# Fitting a nanobody to the DifB surface

The site on the DifB protein poses a mixed chemical problem. Aromatic and aliphatic side chains lie among charged ones, across both strands and loops, so a binder has to cover greasy surface without burying polar groups that have no partner.

Target sequence: MPDATDKPGPKPKKPSRAAVAKWERVRAFALDLPGATEEFPWGESVAKIHKKVFVFLGVADGSYPLGVTVKLTDEVTHTHALTAPGAEPAGYGLGRSGWVRIPLEEKGAPSAELLCDWVEESYRTIAPKKRVAELDDTRSG

Starting nanobody (VHH): QLQLVESGGGLVQAGGSMRLSCAASRNFDIPGMGWHRQAPGKQRELVAKIFLGGISYADSVKGRFTISRDNTKNTVYLQMNSLKVEDTAVYYCAAIDDTTLDEYWGQGTQVTVSS

All structures and binding outcomes here are computed rather than measured. Numbering runs sequentially along each chain and follows no antibody scheme. Each round edits the reference, meaning the best design so far. Edited residues are always the binder's, and their contact partners are DifB's.

## CDR1, CDR2 and CDR3 around target Tyr92 and Phe56

Round 1 makes Asp29→His in CDR1 and Asp98→Trp in CDR3. Asp29 has a backbone hydrogen bond to target Tyr92 and also bonds to Ser97, while Asp98 rests on target Leu94. The binder bearing both edits is predicted to engage DifB about as tightly as the reference, which stays. The pose shifts and Trp98 reaches target Phe56, but His29 loses the hydrogen bonds, so gains and losses may cancel.

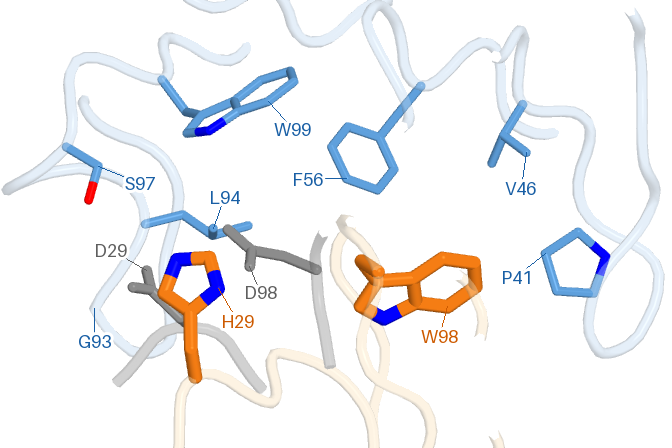
Asp98→Trp and Asp29→His, with old side chains gray, new ones orange and target residues, including Phe56, Leu94 and Ser97, blue. These views use one predicted model apiece and draw its polar contacts as dashes; the text follows the consensus of the predictions, so the two can differ.

Round 2 tries Asp29→Phe at the same hydrogen-bonding position, plus Met33→Tyr, where methionine only grazes target Trp42. The variant probably binds about equally, and neither edit is kept. In a shifted pose, Phe29 lies against target Phe56, Ala90, Gly91 and Trp99, while Tyr33 remains peripheral. Nonpolar contact may compensate for the lost bonds.

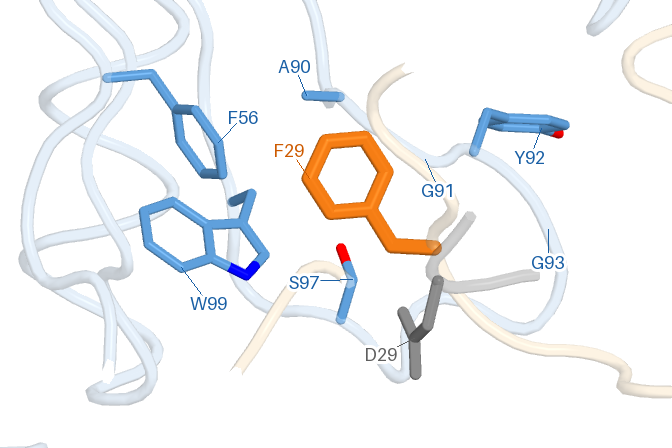
Asp29→Phe with target Phe56, Ala90, Gly91 and Trp99.

Round 3 combines Pro31→Val with Phe51→Ile and Ile55→Tyr in CDR2. Pro31 touches target Phe56 and Leu94, Phe51 touches Glu44 and Phe56, and Ile55 has no stable partner. Together the edits are a predicted setback for binding and are dropped. Val31 loses Leu94, Ile51 loses Phe56, and Tyr55 merely brushes target Tyr64. The missing ring-to-ring contact at 51 is one plausible cause.

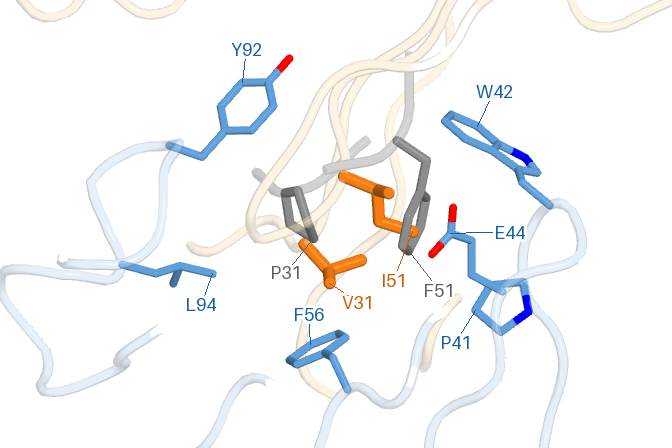
Phe51→Ile and Pro31→Val with target Glu44, Phe56 and Leu94.

Round 4 makes Asp98→Tyr alone, replacing the carboxylate beside target Leu94. In this model, the edit appears to leave the binder better at binding, and it joins the reference. Tyr98 covers both target Phe56 and Leu94, while binder Asp29 trades its backbone bond for a salt bridge to target Arg96. An uncharged residue likely suits this greasy patch better than an acid.

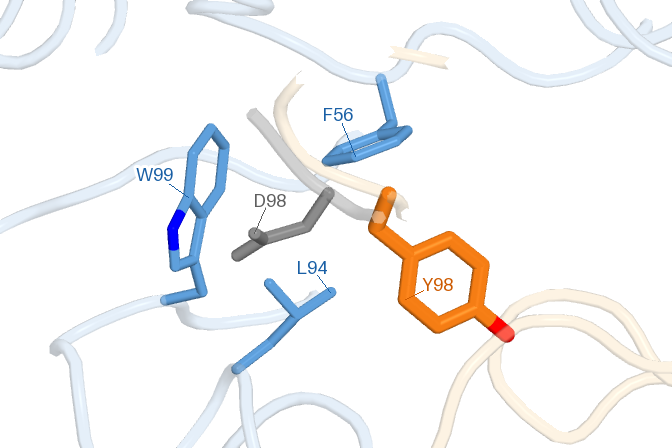
Asp98→Tyr with target Phe56, Leu94 and Trp99.

## Target Trp42 and the strand at Val53

Round 5 brings Phe51→Leu, Ser56→Asn and Ala94→Tyr. Phe51 sits on target Glu44 and Phe56, Ser56 makes no lasting contact, and Ala94 meets target Trp42. This binder is predicted to engage far less tightly and is discarded. Leu51 leaves Phe56 for target Trp42 and Tyr64, Asn56 also reaches Tyr64, and Tyr94 stays on Trp42. The pose moves, and binder Lys49 loses its salt bridge to Glu44. Either the lost ring at 51 or crowding at 94 could be responsible.

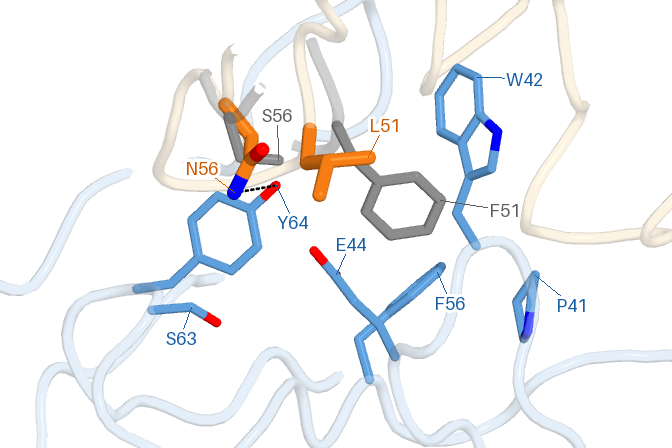
Phe51→Leu and Ser56→Asn with target Trp42, Glu44, Phe56 and Tyr64.

Round 6 makes Tyr98→Gly and Thr99→Pro. Tyr98 covers target Phe56 and Leu94, and Thr99 pairs its backbone with target Val53. The variant probably binds about equally, so the reference stands. Gly98 has no stable contact, but Pro99 keeps the backbone bond and touches target Lys52, and binder Pro31 regains Leu94. The ring at 98 thus looks dispensable here, and round 4 may owe as much to removing the acid.

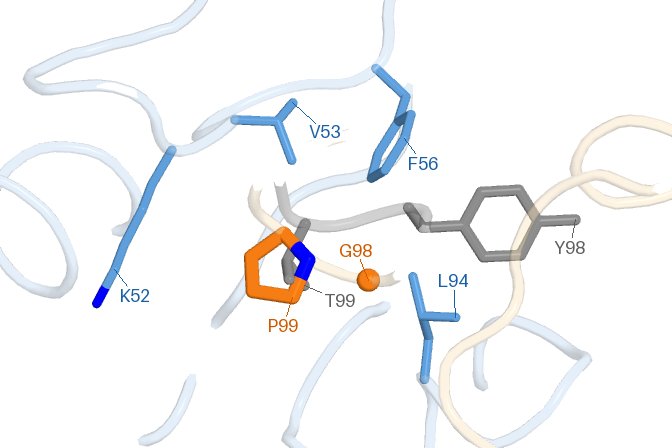
Thr99→Pro and Tyr98→Gly with target Lys52, Val53, Phe56 and Leu94.

Round 7 introduces Asp29→Asn, Gly32→Lys and Leu101→Asp. Asp29 pairs with target Arg96, Gly32 skims Trp42, and Leu101 nestles among target Glu39, Pro41, Val46, Lys48 and Val53. The set is a large predicted setback and is dropped. No reliable complex emerges, so there are no new contacts to read. Burying an acid in leucine's place, or forcing lysine against Trp42, could each be costly.

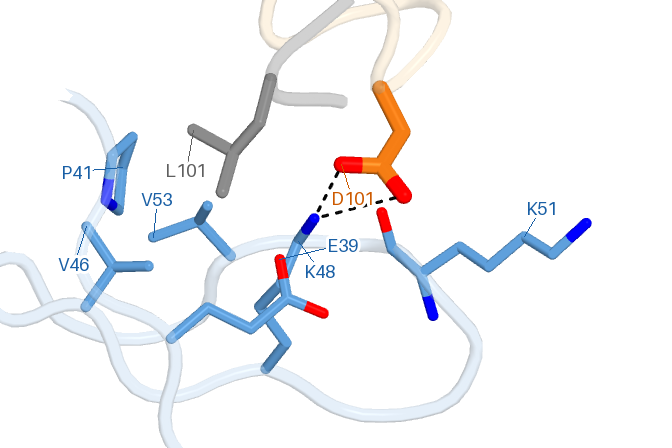
Leu101→Asp with target Glu39, Pro41, Val46, Lys48 and Val53.

Round 8 revisits that salt bridge and that pocket with Asp29→Glu and Leu101→Trp. In this model, the pair appears to leave the binder worse at binding, and it is not kept. Glu29 bonds to target Ser97 instead of Arg96. Trp101 retains Pro41, Val46 and Val53 and reaches Phe56, but binder Thr99 loses its backbone bond to Val53. The bulky indole may push CDR3 off the strand.

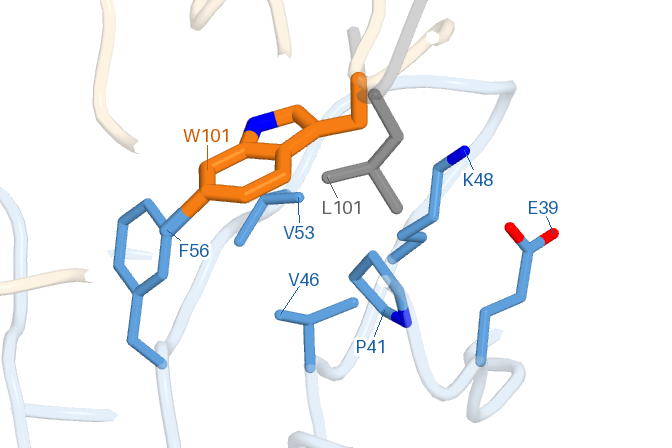
Leu101→Trp with target Pro41, Val46, Val53 and Phe56.

## CDR1 and CDR2 along target Tyr64 and Tyr92

Round 9 makes Ile30→Leu, Gly53→Gln and Thr99→Gln. Ile30 leans on target Tyr92, Gly53 has no regular partner, and Thr99 bonds to target Val53. This binder is expected to engage about as tightly as the reference, which is unchanged. Leu30 forms a backbone bond with Tyr92, Gln53 just reaches target Arg101, and Gln99 keeps the Val53 bond. These main-chain interactions probably depend little on the side chain.

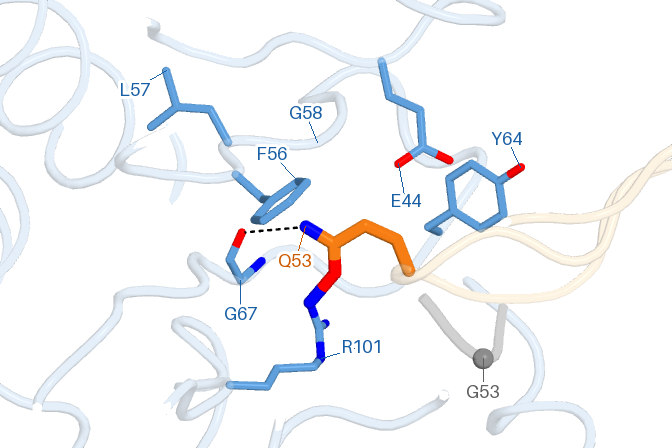
Gly53→Gln, with the old binder laid onto the new pose, near target Phe56, Tyr64 and Arg101.

Round 10 pairs Gly54→Ser with Thr99→Gln. Gly54 lightly touches target Tyr64, and Thr99 holds the Val53 backbone. The variant is predicted to bind better and becomes the reference. Ser54 rests against Tyr64 and hydrogen-bonds to target Glu44, Gln99 preserves the backbone bond, and binder Phe51 gains target Pro41. The new hydroxyl is an attractive explanation, although it is never tested alone.

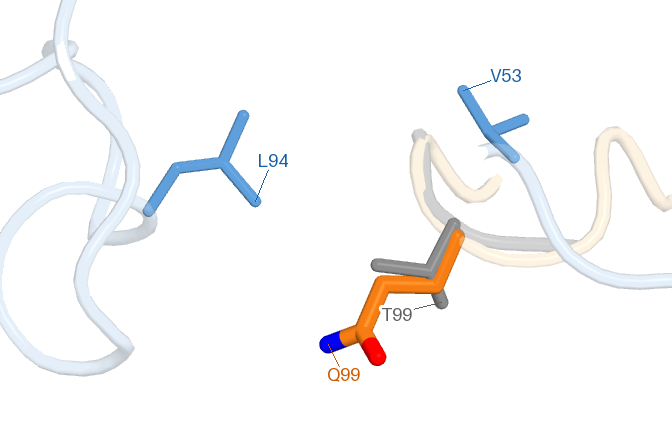
Thr99→Gln with target Val53 and Leu94.

Round 11 tries Asp29→Ile and Gly53→Glu. Asp29 holds the salt bridge to target Arg96, and the Gly53 backbone now bonds to target Tyr92. In this binder, the pair is a predicted setback and is dropped. Ile29 lies on target Gly93 and Leu94, and Glu53 on Tyr64. The pose shifts, taking binder Ile30 and Tyr98 out of their packing against Tyr92, which may outweigh the gains.

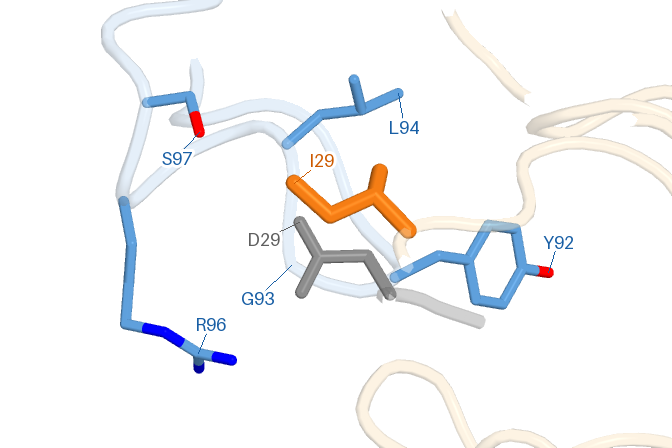
Asp29→Ile with target Gly93, Leu94 and Arg96.

Round 12 combines Asp29→Ile, Ile30→Phe and Gly32→Ala. The old residues meet target Arg96, Tyr92 and, faintly, Trp42, respectively. In this model, the edits appear to improve binding, and all are carried forward. Ile29 covers target Gly93 and Leu94, Ala32 settles against Trp42, and Phe30 hardly reaches Tyr92. A snugger nonpolar fit may repay the lost salt bridge, but no single edit can take the credit.

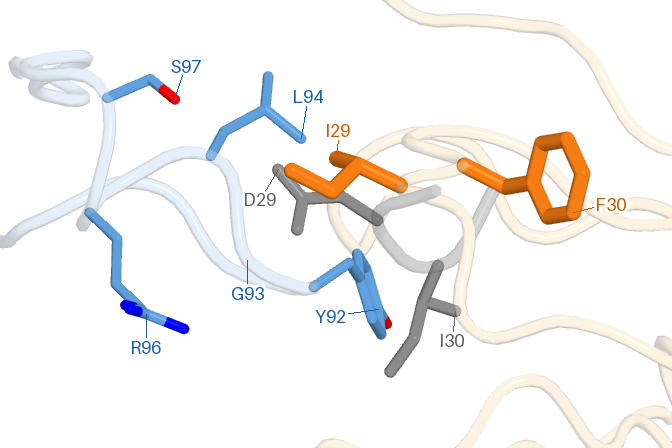
Asp29→Ile and Ile30→Phe with target Tyr92, Gly93, Leu94 and Arg96.

Round 13 makes Pro31→Ser and Gly53→Glu. Pro31 contacts target Phe56 and Leu94, while Gly53 skims Tyr64 and Tyr92. The binder bearing both is predicted to engage more tightly and becomes the reference. In a shifted pose, Ser31 has no stable partner, and binder Tyr98 regains Phe56. Glu53 lies against target Tyr64 and Arg101 and hydrogen-bonds to Tyr64 and the Gly91 backbone. The nearby arginine may favor an acid, though round 11 suggests that any benefit depends on the accompanying CDR1.

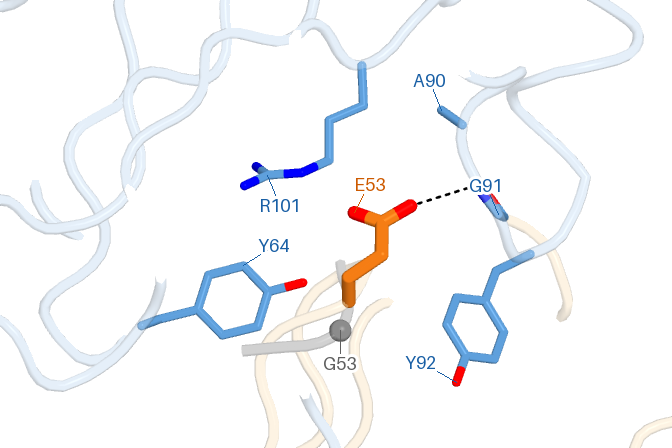
Gly53→Glu with target Tyr64, Gly91, Tyr92 and Arg101.

## Contacts with target Glu44, Gly93 and Trp42

Round 14 introduces Ile29→Leu and Phe51→Lys. Ile29 touches target Tyr92 and Gly93, and Phe51 spans Pro41, Glu44 and Phe56. The variant is predicted to bind far worse and is discarded. As the pose moves, Leu29 meets target Gly93 and Leu94. Lys51 forms a salt bridge with Glu44 but abandons Pro41 and Phe56, and binder Lys49 loses its own bridge. The likely net effect is lost packing with no extra charge pair.

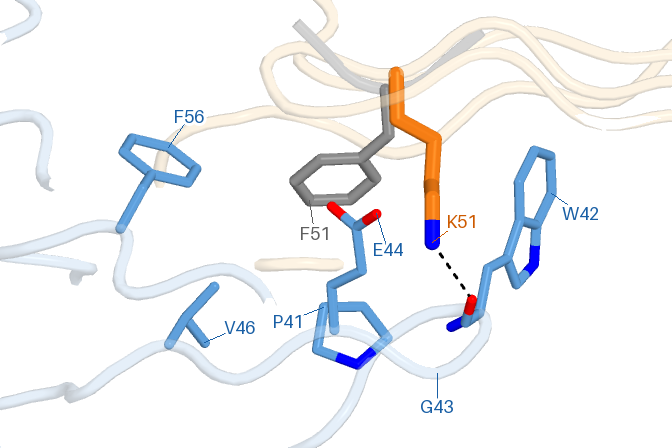
Phe51→Lys with target Pro41, Glu44 and Phe56.

Round 15 makes Phe30→Ser alone, at a residue resting on target Gly93. It is a neutral change for predicted binding, so Phe30 stays. Ser30 only grazes target Tyr92, and binder Ile29 slips off Gly93. Neither the ring nor these Gly93 contacts seem to contribute much.

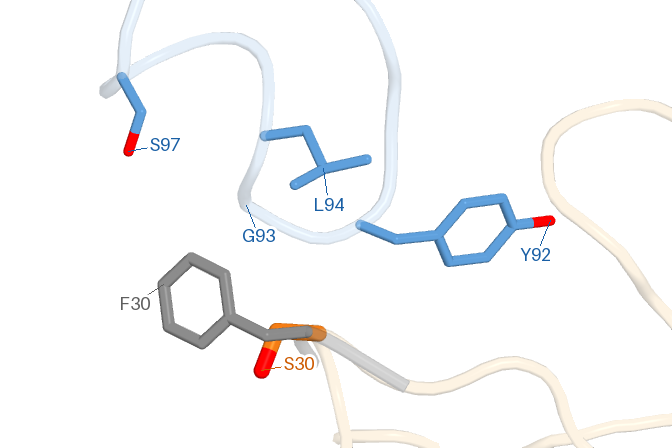
Phe30→Ser with target Tyr92 and Gly93.

Round 16 combines Phe51→Trp, Ile55→Leu and Leu101→Lys. Phe51 spans target Pro41, Glu44 and Phe56, Ile55 brushes Asp6, and Leu101 fills the pocket by Val46 and Val53. In this model, the edits appear to leave binding far worse, and they are dropped. The binder cannot be placed with confidence, so contacts offer no explanation. An oversized ring at 51 or a buried charge at 101 are reasonable suspects.

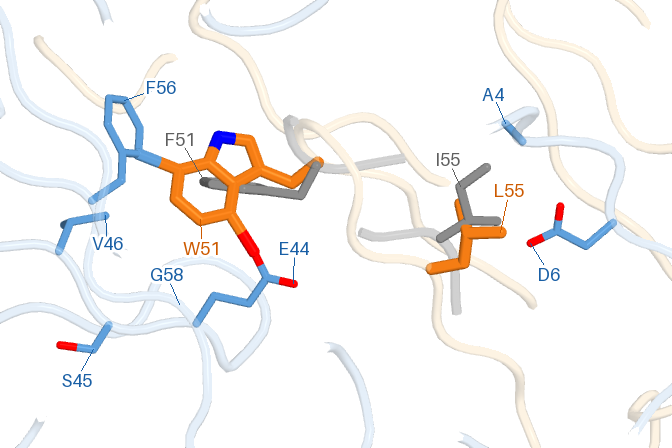
Phe51→Trp and Ile55→Leu with target Asp6, Glu44 and Phe56.

Round 17 makes Ala32→Leu alone, where alanine sits against target Trp42. This binder is predicted to engage far less tightly, and Ala32 stays. No dependable pose results. Since glycine and alanine are accommodated, while the leucine and lysine variants both lose a defined pose, space here is probably tight.

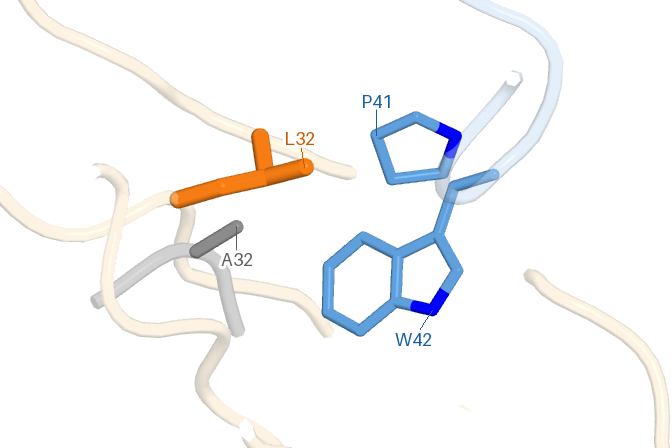
Ala32→Leu with target Pro41 and Trp42.

## The interface as a whole

The best design is the reference from round 13, predicted to bind far better than the start and with a confidently modelled interface. It carries Asp29→Ile, Ile30→Phe, Pro31→Ser, Gly32→Ala, Gly53→Glu, Gly54→Ser, Asp98→Tyr and Thr99→Gln.

Final sequence: QLQLVESGGGLVQAGGSMRLSCAASRNFIFSAMGWHRQAPGKQRELVAKIFLESISYADSVKGRFTISRDNTKNTVYLQMNSLKVEDTAVYYCAAIDYQTLDEYWGQGTQVTVSS

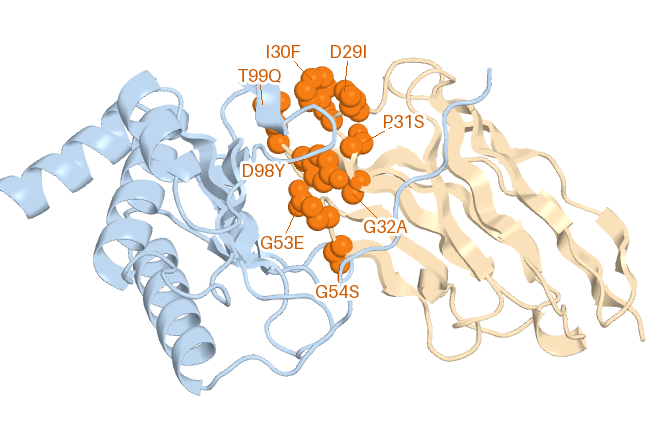
The final complex, with DifB pale blue, the binder pale orange and side chains that differ from the start as orange spheres.

The predictions favor enclosing target Trp42 with binder Ala32, His36, Leu46, Lys49, Ala94 and Ile96, with position 32 kept small. They also favor phenylalanine at binder position 51, against target Pro41 and Phe56, and leucine at 101, in the pocket by target Val46 and Val53. Every variant altering either fares worse, although always alongside other edits.

Around this core, the favored designs meet target Glu44 with binder Lys49 and Ser54, and target Tyr64 and Arg101 with binder Glu53, given a compatible CDR1. Binder position 98 does better with tyrosine than aspartate. Position 99 works through its backbone and, like 30, tolerates varied side chains. The changes to avoid, on these predictions, are bulk at 32 and possibly 94, and charge or a substantially different shape at 51 or 101.